Engineer: The target is a DUF4890 domain-containing protein from Cytophagales, possibly just one domain of it. The site is mostly helical and rich in acidic side chains, and the binder is a nanobody.

Target sequence: MTLKFVKHAFSVAMILVSLTSVAQQRQIGTPEERASRQTARMKETLQLSPDQESSVAAINLNYAKQAQSLLEAGGRNLKTAREARSMMKRKDDELEKVLSKDQFKQYQDIKEEMRDAMKERRRQRP

Starting nanobody: QVQLVETGGGLVQPGGSLRLSCTASGFTSSTYSMTWYRQAPGKQRELVAVIFNKSGNTNYTDSVRGRFTISRDNTKNMVYLQMNSLKPEDTAVYYCNVNSLDSWGQGTQVTVSS

The two are predicted to dock like this:
């Protein structure tokens, strides 16, 4: 029950968390650790300036904490799904104010790629 | 199965050129952003260049900007790195990567030496 149950719970959490920005983070680690890895990846791939990096780090941390709280408090239901969509829209709106037009398009590419990568991993597993 | 294979590395004199190739299989490379990284002895792996999926935009680390060009050929499922005006500090193992799939090639050695 323990190991199988824990893995099943992670699978359910991934389904709930597949709503956009949270799907870009691994389920492992604290919100701080997940946000830090996401910010580092964005800095490299988007070539963030130091000022942009600071703003993106704050945004990523804030929303990683909100995502964790939503996951811990909410169940698998329509209310939780609506809150997750609203949270992701707010995060994207904040990022759009910090990123250049080209950088924001690149960020959106990354988000879509993460969704497609989750599908690809499922196809590659038996 | 997702696989990435780098080719085209070698020994070249300063000022010379090389073209690295990355062959992708098990996925459609045009769906994902493709990245070149390099790792010199004793250093951390660093991003060299990225080509983004939808926008087609490219980004480069400062030390290679204007000398290196990343490109792709979707009909062949390949990504390239054209390396011009090579310098000794470009000596490294170069890796092709798809971050979204956490997929890496085994690397190809580039050595720039007189």
């Amino acid at each position: 029950m323990t190991l199988k149950f824990v893995k099943h719970a992670f699978s359910v959490a991934m389904i709930l968390v597949s709503l956009t920005s949270v799907a870009q983070q691994r389920q492992i680690g604290t919100p701080e650790e997940r946000a830090s890895r996401q910010t580092a990846r964005m800095k490299e791939t988007l070539q963030l300036s130091p000022d942009q990096e600071s703003s993106v780090a704050a945004i990523n941390l804030n929303y990683a904490k909100q995502a964790q709280s939503l996951l811990e408090a909410g169940g698998r239901n329509l209310k939780t799904a609506r809150e997750a969509r609203s949270m992701m829209k707010r995060k994207d709106d904040e990022l759009e104010k910090v990123l250049s037009k080209d950088q924001f398009k690149q960020y959106q590419d990354i988000k879509e790629e993460m969704r497609d990568a989750m599908k690809e991993r499922r196809r590659q597993r038996p | 199965q997702v696989q990435l294979v780098e080719t085209g590395g070698g020994l070249v004199q300063p000022g010379g050129s090389l073209r690295l190739s990355c062959t992708a299989s098990g996925f459609t490379s045009s769906t994902y952003s493709m990245t070149w990284y390099r790792q010199a002895p004793g250093k951390q792996r660093e991003l060299v260049a990225v080509i983004f999926n939808k926008s087609g935009n490219t980004n480069y680390t400062d030390s290679v900007r204007g000398r290196f060009t990343i490109s792709r050929d979707n009909t062949k499922n390949m990504v390239y790195l054209q390396m011009n005006s090579l310098k000794p500090e470009d000596t490294a193992v170069y890796y092709c990567n798809v971050n979204s799939l956490d997929s890496w090639g085994q690397g190809t050695q580039v050595t720039v030496s007189s």

Analyst: Numbering runs sequentially along each chain, without an antibody scheme. The structures and effects on binding all come from a prediction model, so they are presumably sensible estimates, but none is a measurement. Each round makes replacements in the template, meaning the best binder so far, and is judged against it.

Engineer: The first round is S33R+F52L+K54T+S100G. Binder S33 and S100 hydrogen-bond to target E113, F52 rests against target T45, L46, Q106 and I110, and K54 forms a salt bridge with target E112. What happens?

Analyst: Computed binding goes down sharply, and no reliable pose emerges. Several contacts are disturbed together, so no single replacement can be blamed.

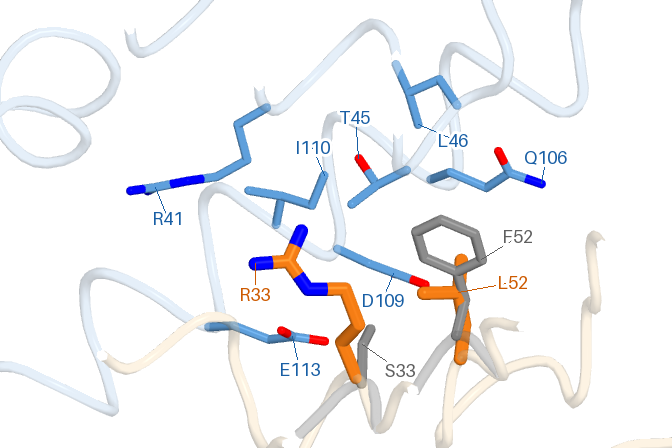
F52L and S33R laid onto the earlier pose, with old side chains gray, new ones orange and target residues, including I110 and E113, blue. The close-ups each come from a single predicted structure, whose polar contacts are dashed; the text goes by what most predictions agree on, which may be fewer bonds.

Engineer: What about F52S alone, removing that CDR2 ring from beside target T45 and I110?

Analyst: It ranks far lower, with no trustworthy placement. Serine is probably too small and polar to cover the nonpolar surface that phenylalanine buries.

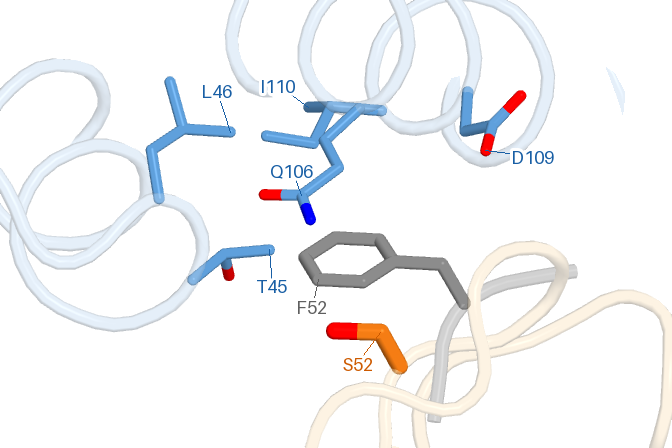
F52S beside target T45, L46, Q106 and I110.

Engineer: Next is Y32R+V50I+F52L+L101F. Besides the F52 contacts, binder Y32 lies against target E113, D116 and A117, V50 grazes target T45, and L101 meets target A117.

Analyst: This is a much poorer predicted binder, and its pose is uncertain. Losing the rings at binder positions 32 and 52 may remove broad contact surfaces, though neither loss is isolated.

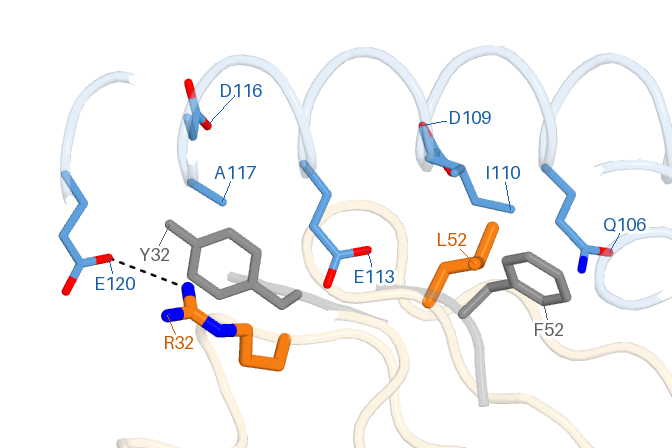
F52L and Y32R with target I110, E113, D116 and A117.

Engineer: And Y32F+N53S+S55D+S100D? Binder Y32 hydrogen-bonds to the backbone of target D116, N53 skims target D109 and E113, the S55 backbone bonds to target D109, and S100 to target E113.

Analyst: The set is predicted to impair binding severely. There is no dependable pose to inspect, but the added aspartates would plausibly be repelled by this acidic stretch.

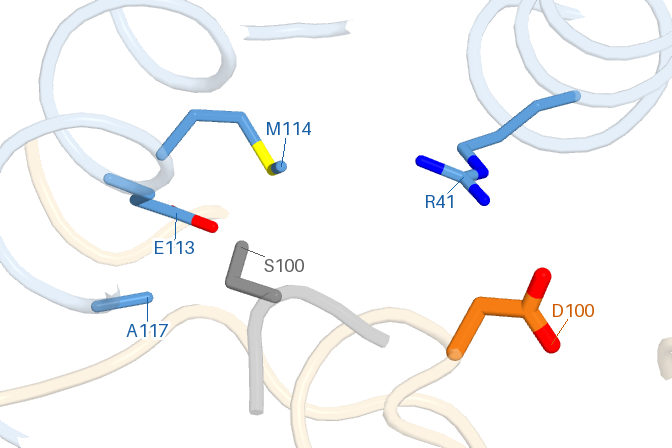
S100D laid onto the earlier pose, near target R41, E113, M114 and A117.

Engineer: Then comes F27M+F52S. Binder F27 has no stable contact, while F52 covers the patch around target I110.

Analyst: It ranks far lower, again without a credible pose. F52S did that by itself, so this says little about F27M.

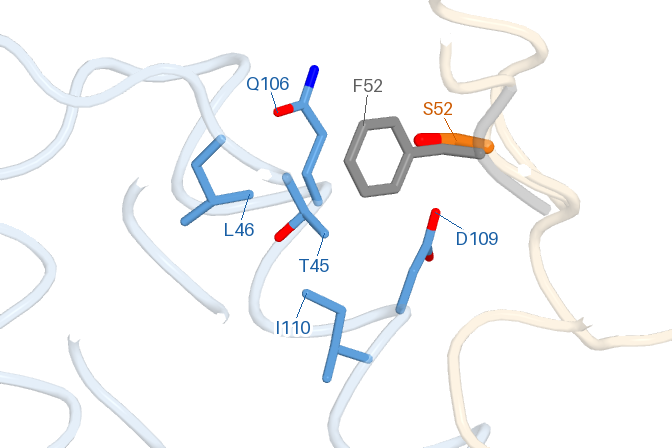
F52S laid onto the earlier pose, facing target T45, Q106 and I110.

Engineer: What does S33H do? This CDR1 serine hydrogen-bonds to target E113 through both backbone and side chain.

Analyst: Computed binding goes up, and this becomes the template. Binder H33 keeps those bonds and also presses against target I110 and E113, although binder L47 loses touch with target T45. The imidazole ring seems to add buried surface while preserving serine's polar role.

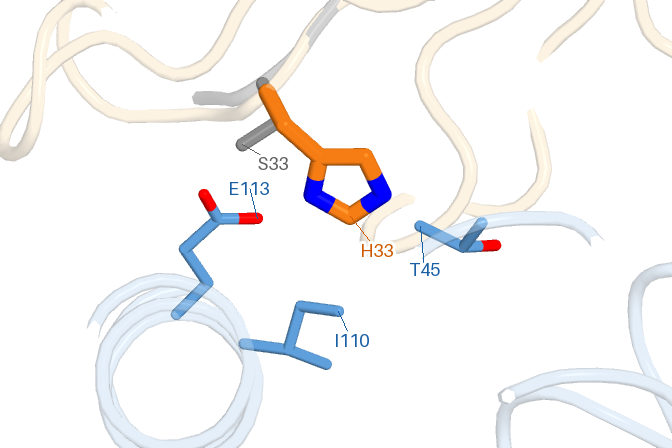
S33H with target T45, I110 and E113, the old binder laid onto the new pose.

Engineer: Now H33S+S55D+N57Q+S100Q. Binder H33 has the contacts just described, S55 meets target K105 and D109, N57 bonds to target D102, and S100 to target E113 and R121.

Analyst: The variant ranks lower. In a shifted pose, binder D55 forms a salt bridge with target K105, Q57 reaches target Q106, and Q100 bonds to the backbone of target I110. Losing the histidine's contact surface may outweigh these gains.

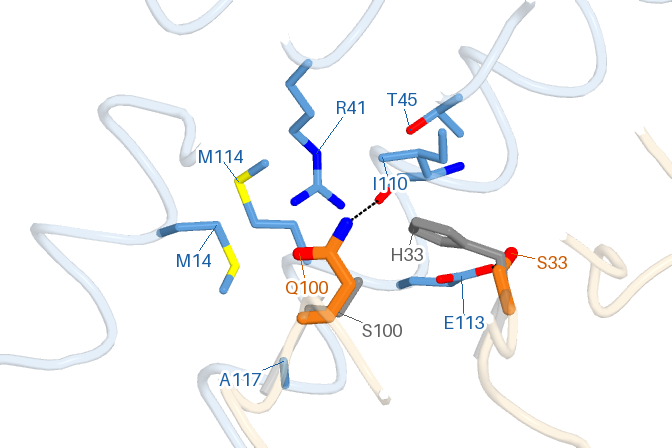
S100Q and H33S among target I110, E113, M114 and A117.

Engineer: How does Y32K fare? In the template, that tyrosine leans on target E113 and A117.

Analyst: It is predicted to diminish binding. The pose moves, binder K32 retains only target E113, and binder L101 also leaves target A117. Even on an acidic helix, a positive charge here apparently cannot substitute for a flat ring.

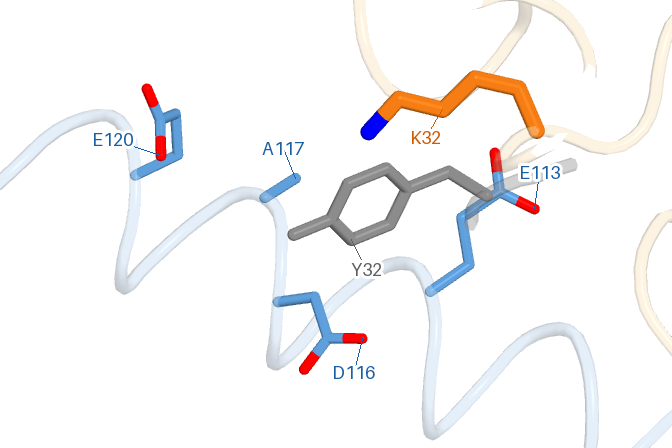
Y32K beside target E113, D116, A117 and E120.

Engineer: Consider Y32F+N99H+S100Q+L101S. Binder Y32 and L101 share target A117, N99 brushes target R41, and S100 bonds to target E113 and R121.

Analyst: Computed binding goes down. The pose shifts, with binder F32 keeping the ring contacts and H99 bonding to target E113. However, binder Q100 makes only glancing contact, S101 has no lasting partner, and H33 leaves target I110. Those losses may cost more than the new bond supplies.

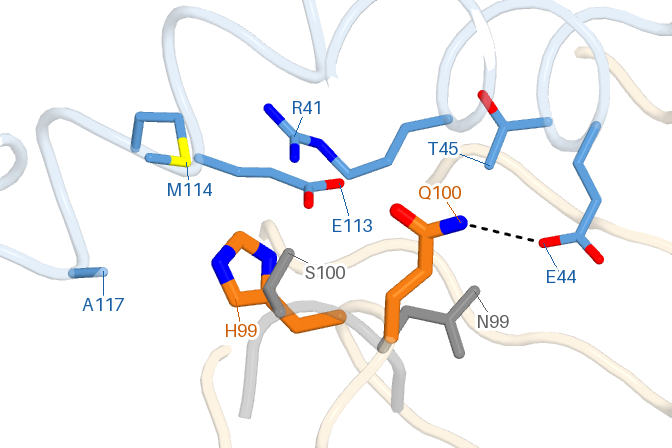
S100Q and N99H near target R41, E44 and E113, the old binder laid onto the new pose.

Engineer: What about Y32F+H33S? The old rings sit against target E113, with the tyrosine also on target A117 and the histidine on target I110.

Analyst: That gives a poorer predicted binder. As the pose adjusts, binder F32 adds target D116, while S33 keeps the hydrogen bonds but lacks the ring's contacts. Since S33H helped alone, reversing it is the likelier cause.

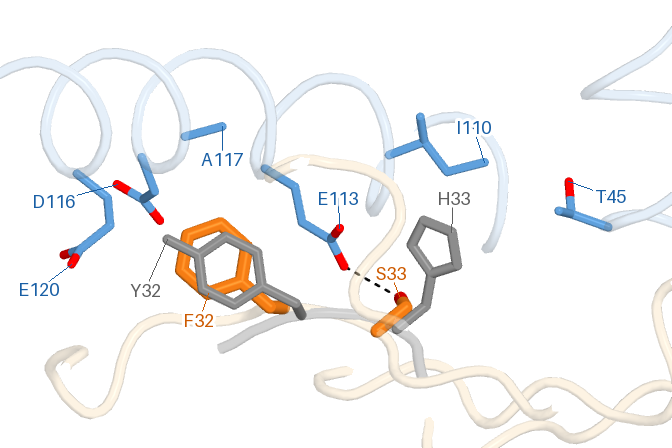
Y32F and H33S with target I110, E113, D116 and A117.

Engineer: Next is G26K+N57S+N59F+D102E. The binder's G26 backbone bonds to target Q124, N57 to target D102, and N59 to target Q106 and the T45 backbone. The binder's own D102 hardly reaches the target.

Analyst: Computed binding drops steeply, leaving no convincing pose. Phenylalanine cannot make the side-chain hydrogen bonds of N59, which is one possible cause among these replacements.

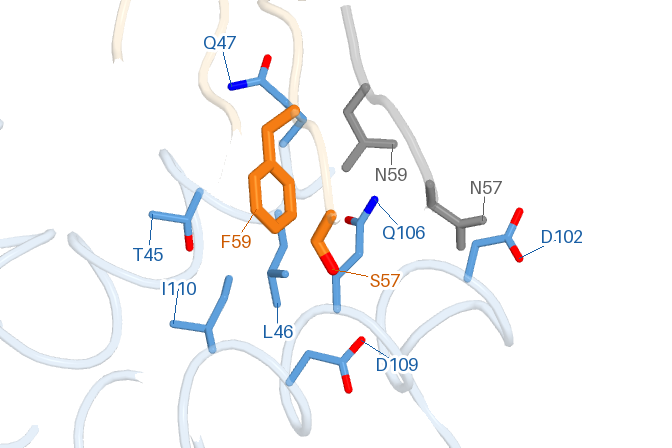
N59F and N57S near target T45, Q47, D102 and Q106.

Engineer: And T31R+Y32F+S55G+N99G? Binder T31 touches target D116, Y32 target E113 and A117, and S55 target K105 and D109, while N99 grazes target R41.

Analyst: The combination is predicted to improve binding, and all of it joins H33 in the template. The pose shifts, binder R31 forms a salt bridge with target D116, F32 extends onto that same aspartate, and V2 meets target Q124. Neither glycine holds a contact. Charge pairing is an appealing explanation, but the round does not isolate it.

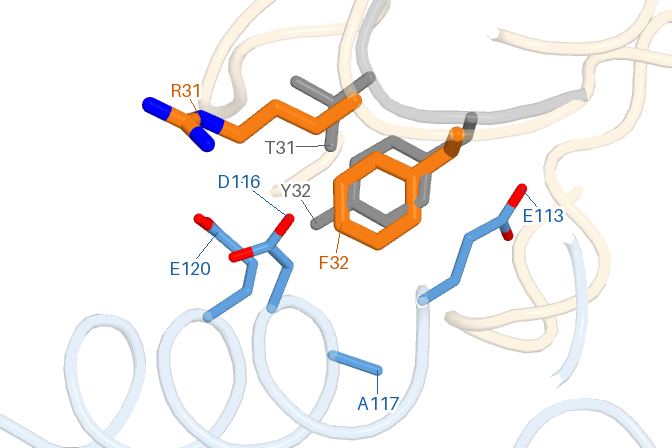
Y32F and T31R beside target E113, D116, A117 and E120.

Engineer: Then F52S+T58L+G99N+S100R. Binder F52 covers target T45, Q106 and I110, T58 skims target Q106, G99 has no regular partner, and S100 bonds to target E113.

Analyst: It ranks far lower and cannot be placed reliably. F52S could account for that alone, so the other replacements remain hard to judge.

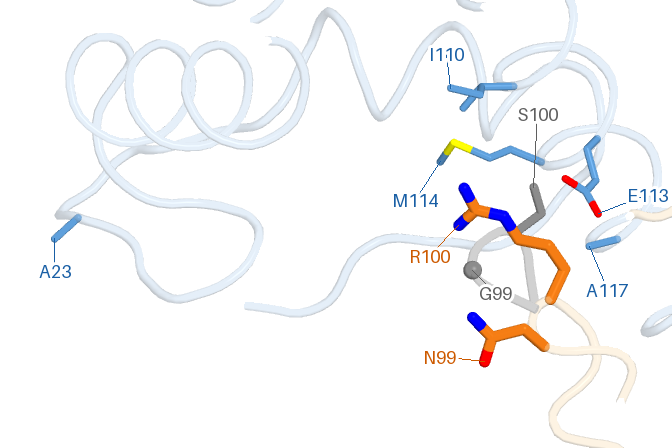
S100R and G99N with target I110, E113, M114 and A117.

Engineer: What of N53S+T58S? Both CDR2 residues make only light contact, N53 with target D109 and E113, and T58 with target Q106.

Analyst: The pair ranks higher, and both enter the template. Binder S53 just brushes target E113 and S58 has no persistent contact, but binder N57 gains a hydrogen bond to target Q106. Smaller neighbors may let the loop settle, though the serines' own contacts do not explain the gain.

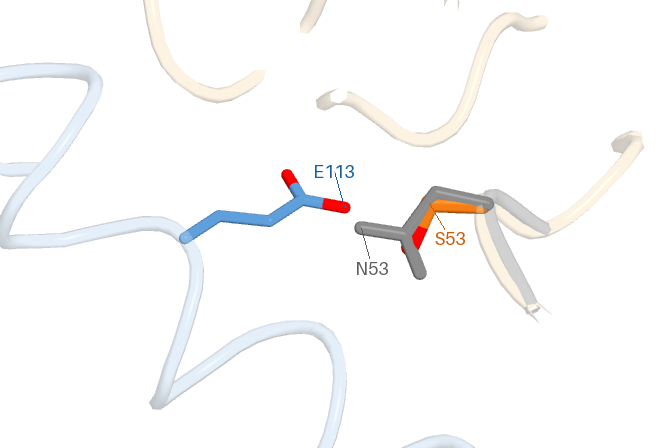
N53S near target E113, the old binder laid onto the new pose.

Engineer: Now F27M+S100P+L101D+D102I. Binder F27 and L101 both touch target E120, L101 also meets target A117, and S100 bonds to target E113 and R121. Binder D102 has no stable partner.

Analyst: This is predicted to impair binding. The pose moves, binder P100 merely grazes target A117, the other new residues hold no contact, and binder Y37 loses its bond to target E44. Proline cannot donate a hydrogen bond, and aspartate probably suits the surroundings of target E120 less than leucine does.

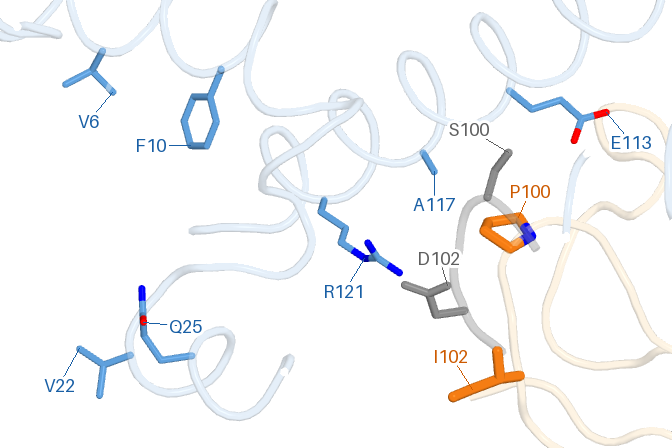
S100P and D102I with target residues including E113, A117 and R121.

Engineer: How about R31H+F32N? Binder R31 pairs with target D116, and F32 spans target E113, D116 and A117.

Analyst: It is a far poorer predicted binder. In the altered pose, both new residues reach only target E113, H31 faintly, and binder S100 loses its bond there. Removing the salt bridge and ring together probably loosens CDR1's hold on the helix.

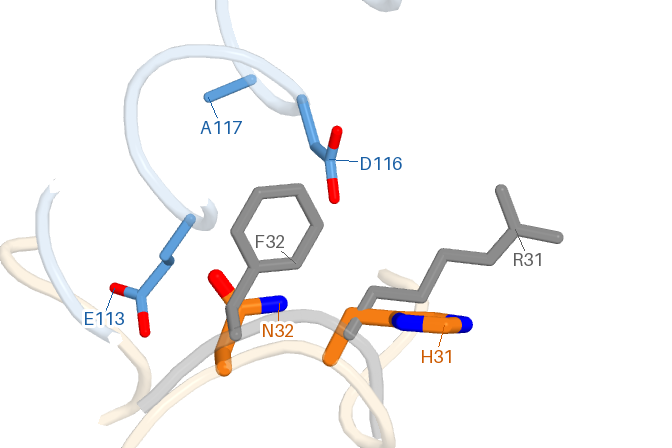
F32N and R31H facing target E113, D116 and A117.

Engineer: And N59Y? The asparagine lies against target Q47 and hydrogen-bonds to target Q106 and the T45 backbone.

Analyst: Computed binding goes down a long way. Binder Y59 bonds to target Q47 but loses the original bonds, and F52 comes off target I110. The compact amide seems to bridge a gap that the bulky ring fits badly.

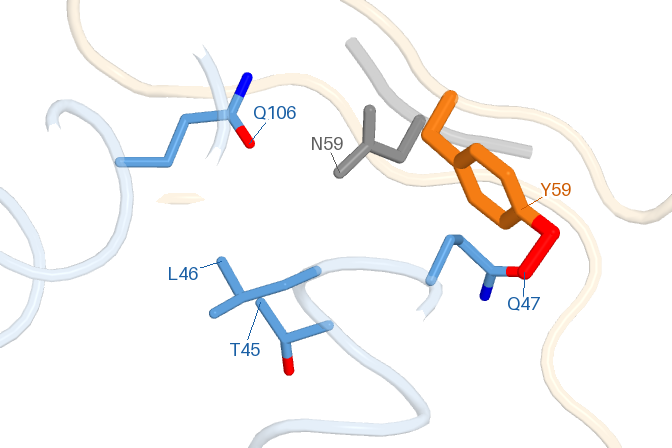
N59Y among target T45, L46, Q47 and Q106.

Engineer: What happens with G26D? That glycine's backbone currently bonds to target R123.

Analyst: Predicted binding is essentially unchanged, so the template stays. The backbone of binder D26 bonds to target Q124 instead, suggesting that the added side chain contributes little.

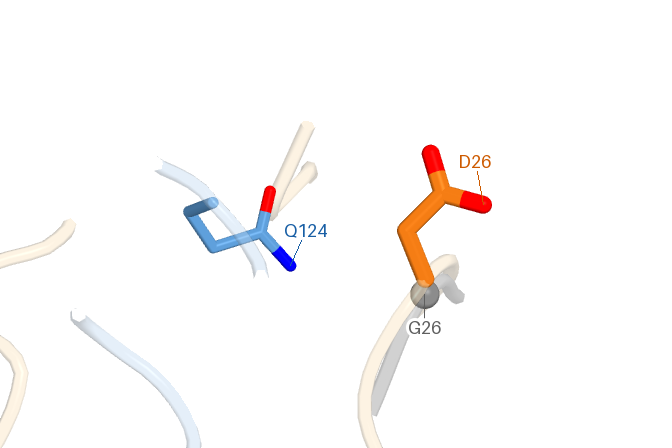
G26D beside target Q124.

Engineer: Which design comes out best overall?

Analyst: The one carrying T31R+Y32F+S33H+N53S+S55G+T58S+N99G. It ranks far higher than the start, and its interface is predicted with confidence.

Final sequence: QVQLVETGGGLVQPGGSLRLSCTASGFTSSRFHMTWYRQAPGKQRELVAVIFSKGGNSNYTDSVRGRFTISRDNTKNMVYLQMNSLKPEDTAVYYCNVGSLDSWGQGTQVTVSS

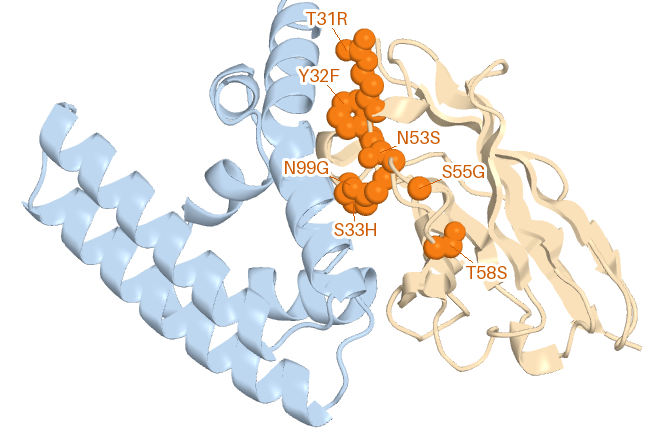
The whole final complex, with the target pale blue, the binder pale orange and side chains that differ from the start as orange spheres.

Engineer: So what does this target want from a binder?

Analyst: The predictions favor rings laid against the helical surface, flanked by hydrogen-bonding groups and well-placed positive charges. Single replacements give the clearest support to binder F52 on target T45, Q106 and I110, H33 on target I110 and E113, an aromatic residue at 32 over target E113 and A117, and the small N59 amide linking target T45 and Q106.

With less direct evidence, they favor binder R31 opposite target D116, K54 opposite target D109 and E112, a small hydrogen-bond donor at 100 for target E113, and leucine at 101 against target A117 and E120. The binder's framework contributes Y37 and L47 at target E44.

They disfavor serine at binder position 52, lysine in place of the ring at 32, and a bulky aromatic at 59. Aspartate at 100 or 101 also looks best avoided beside the target's acidic helix, although that inference rests on combined replacements.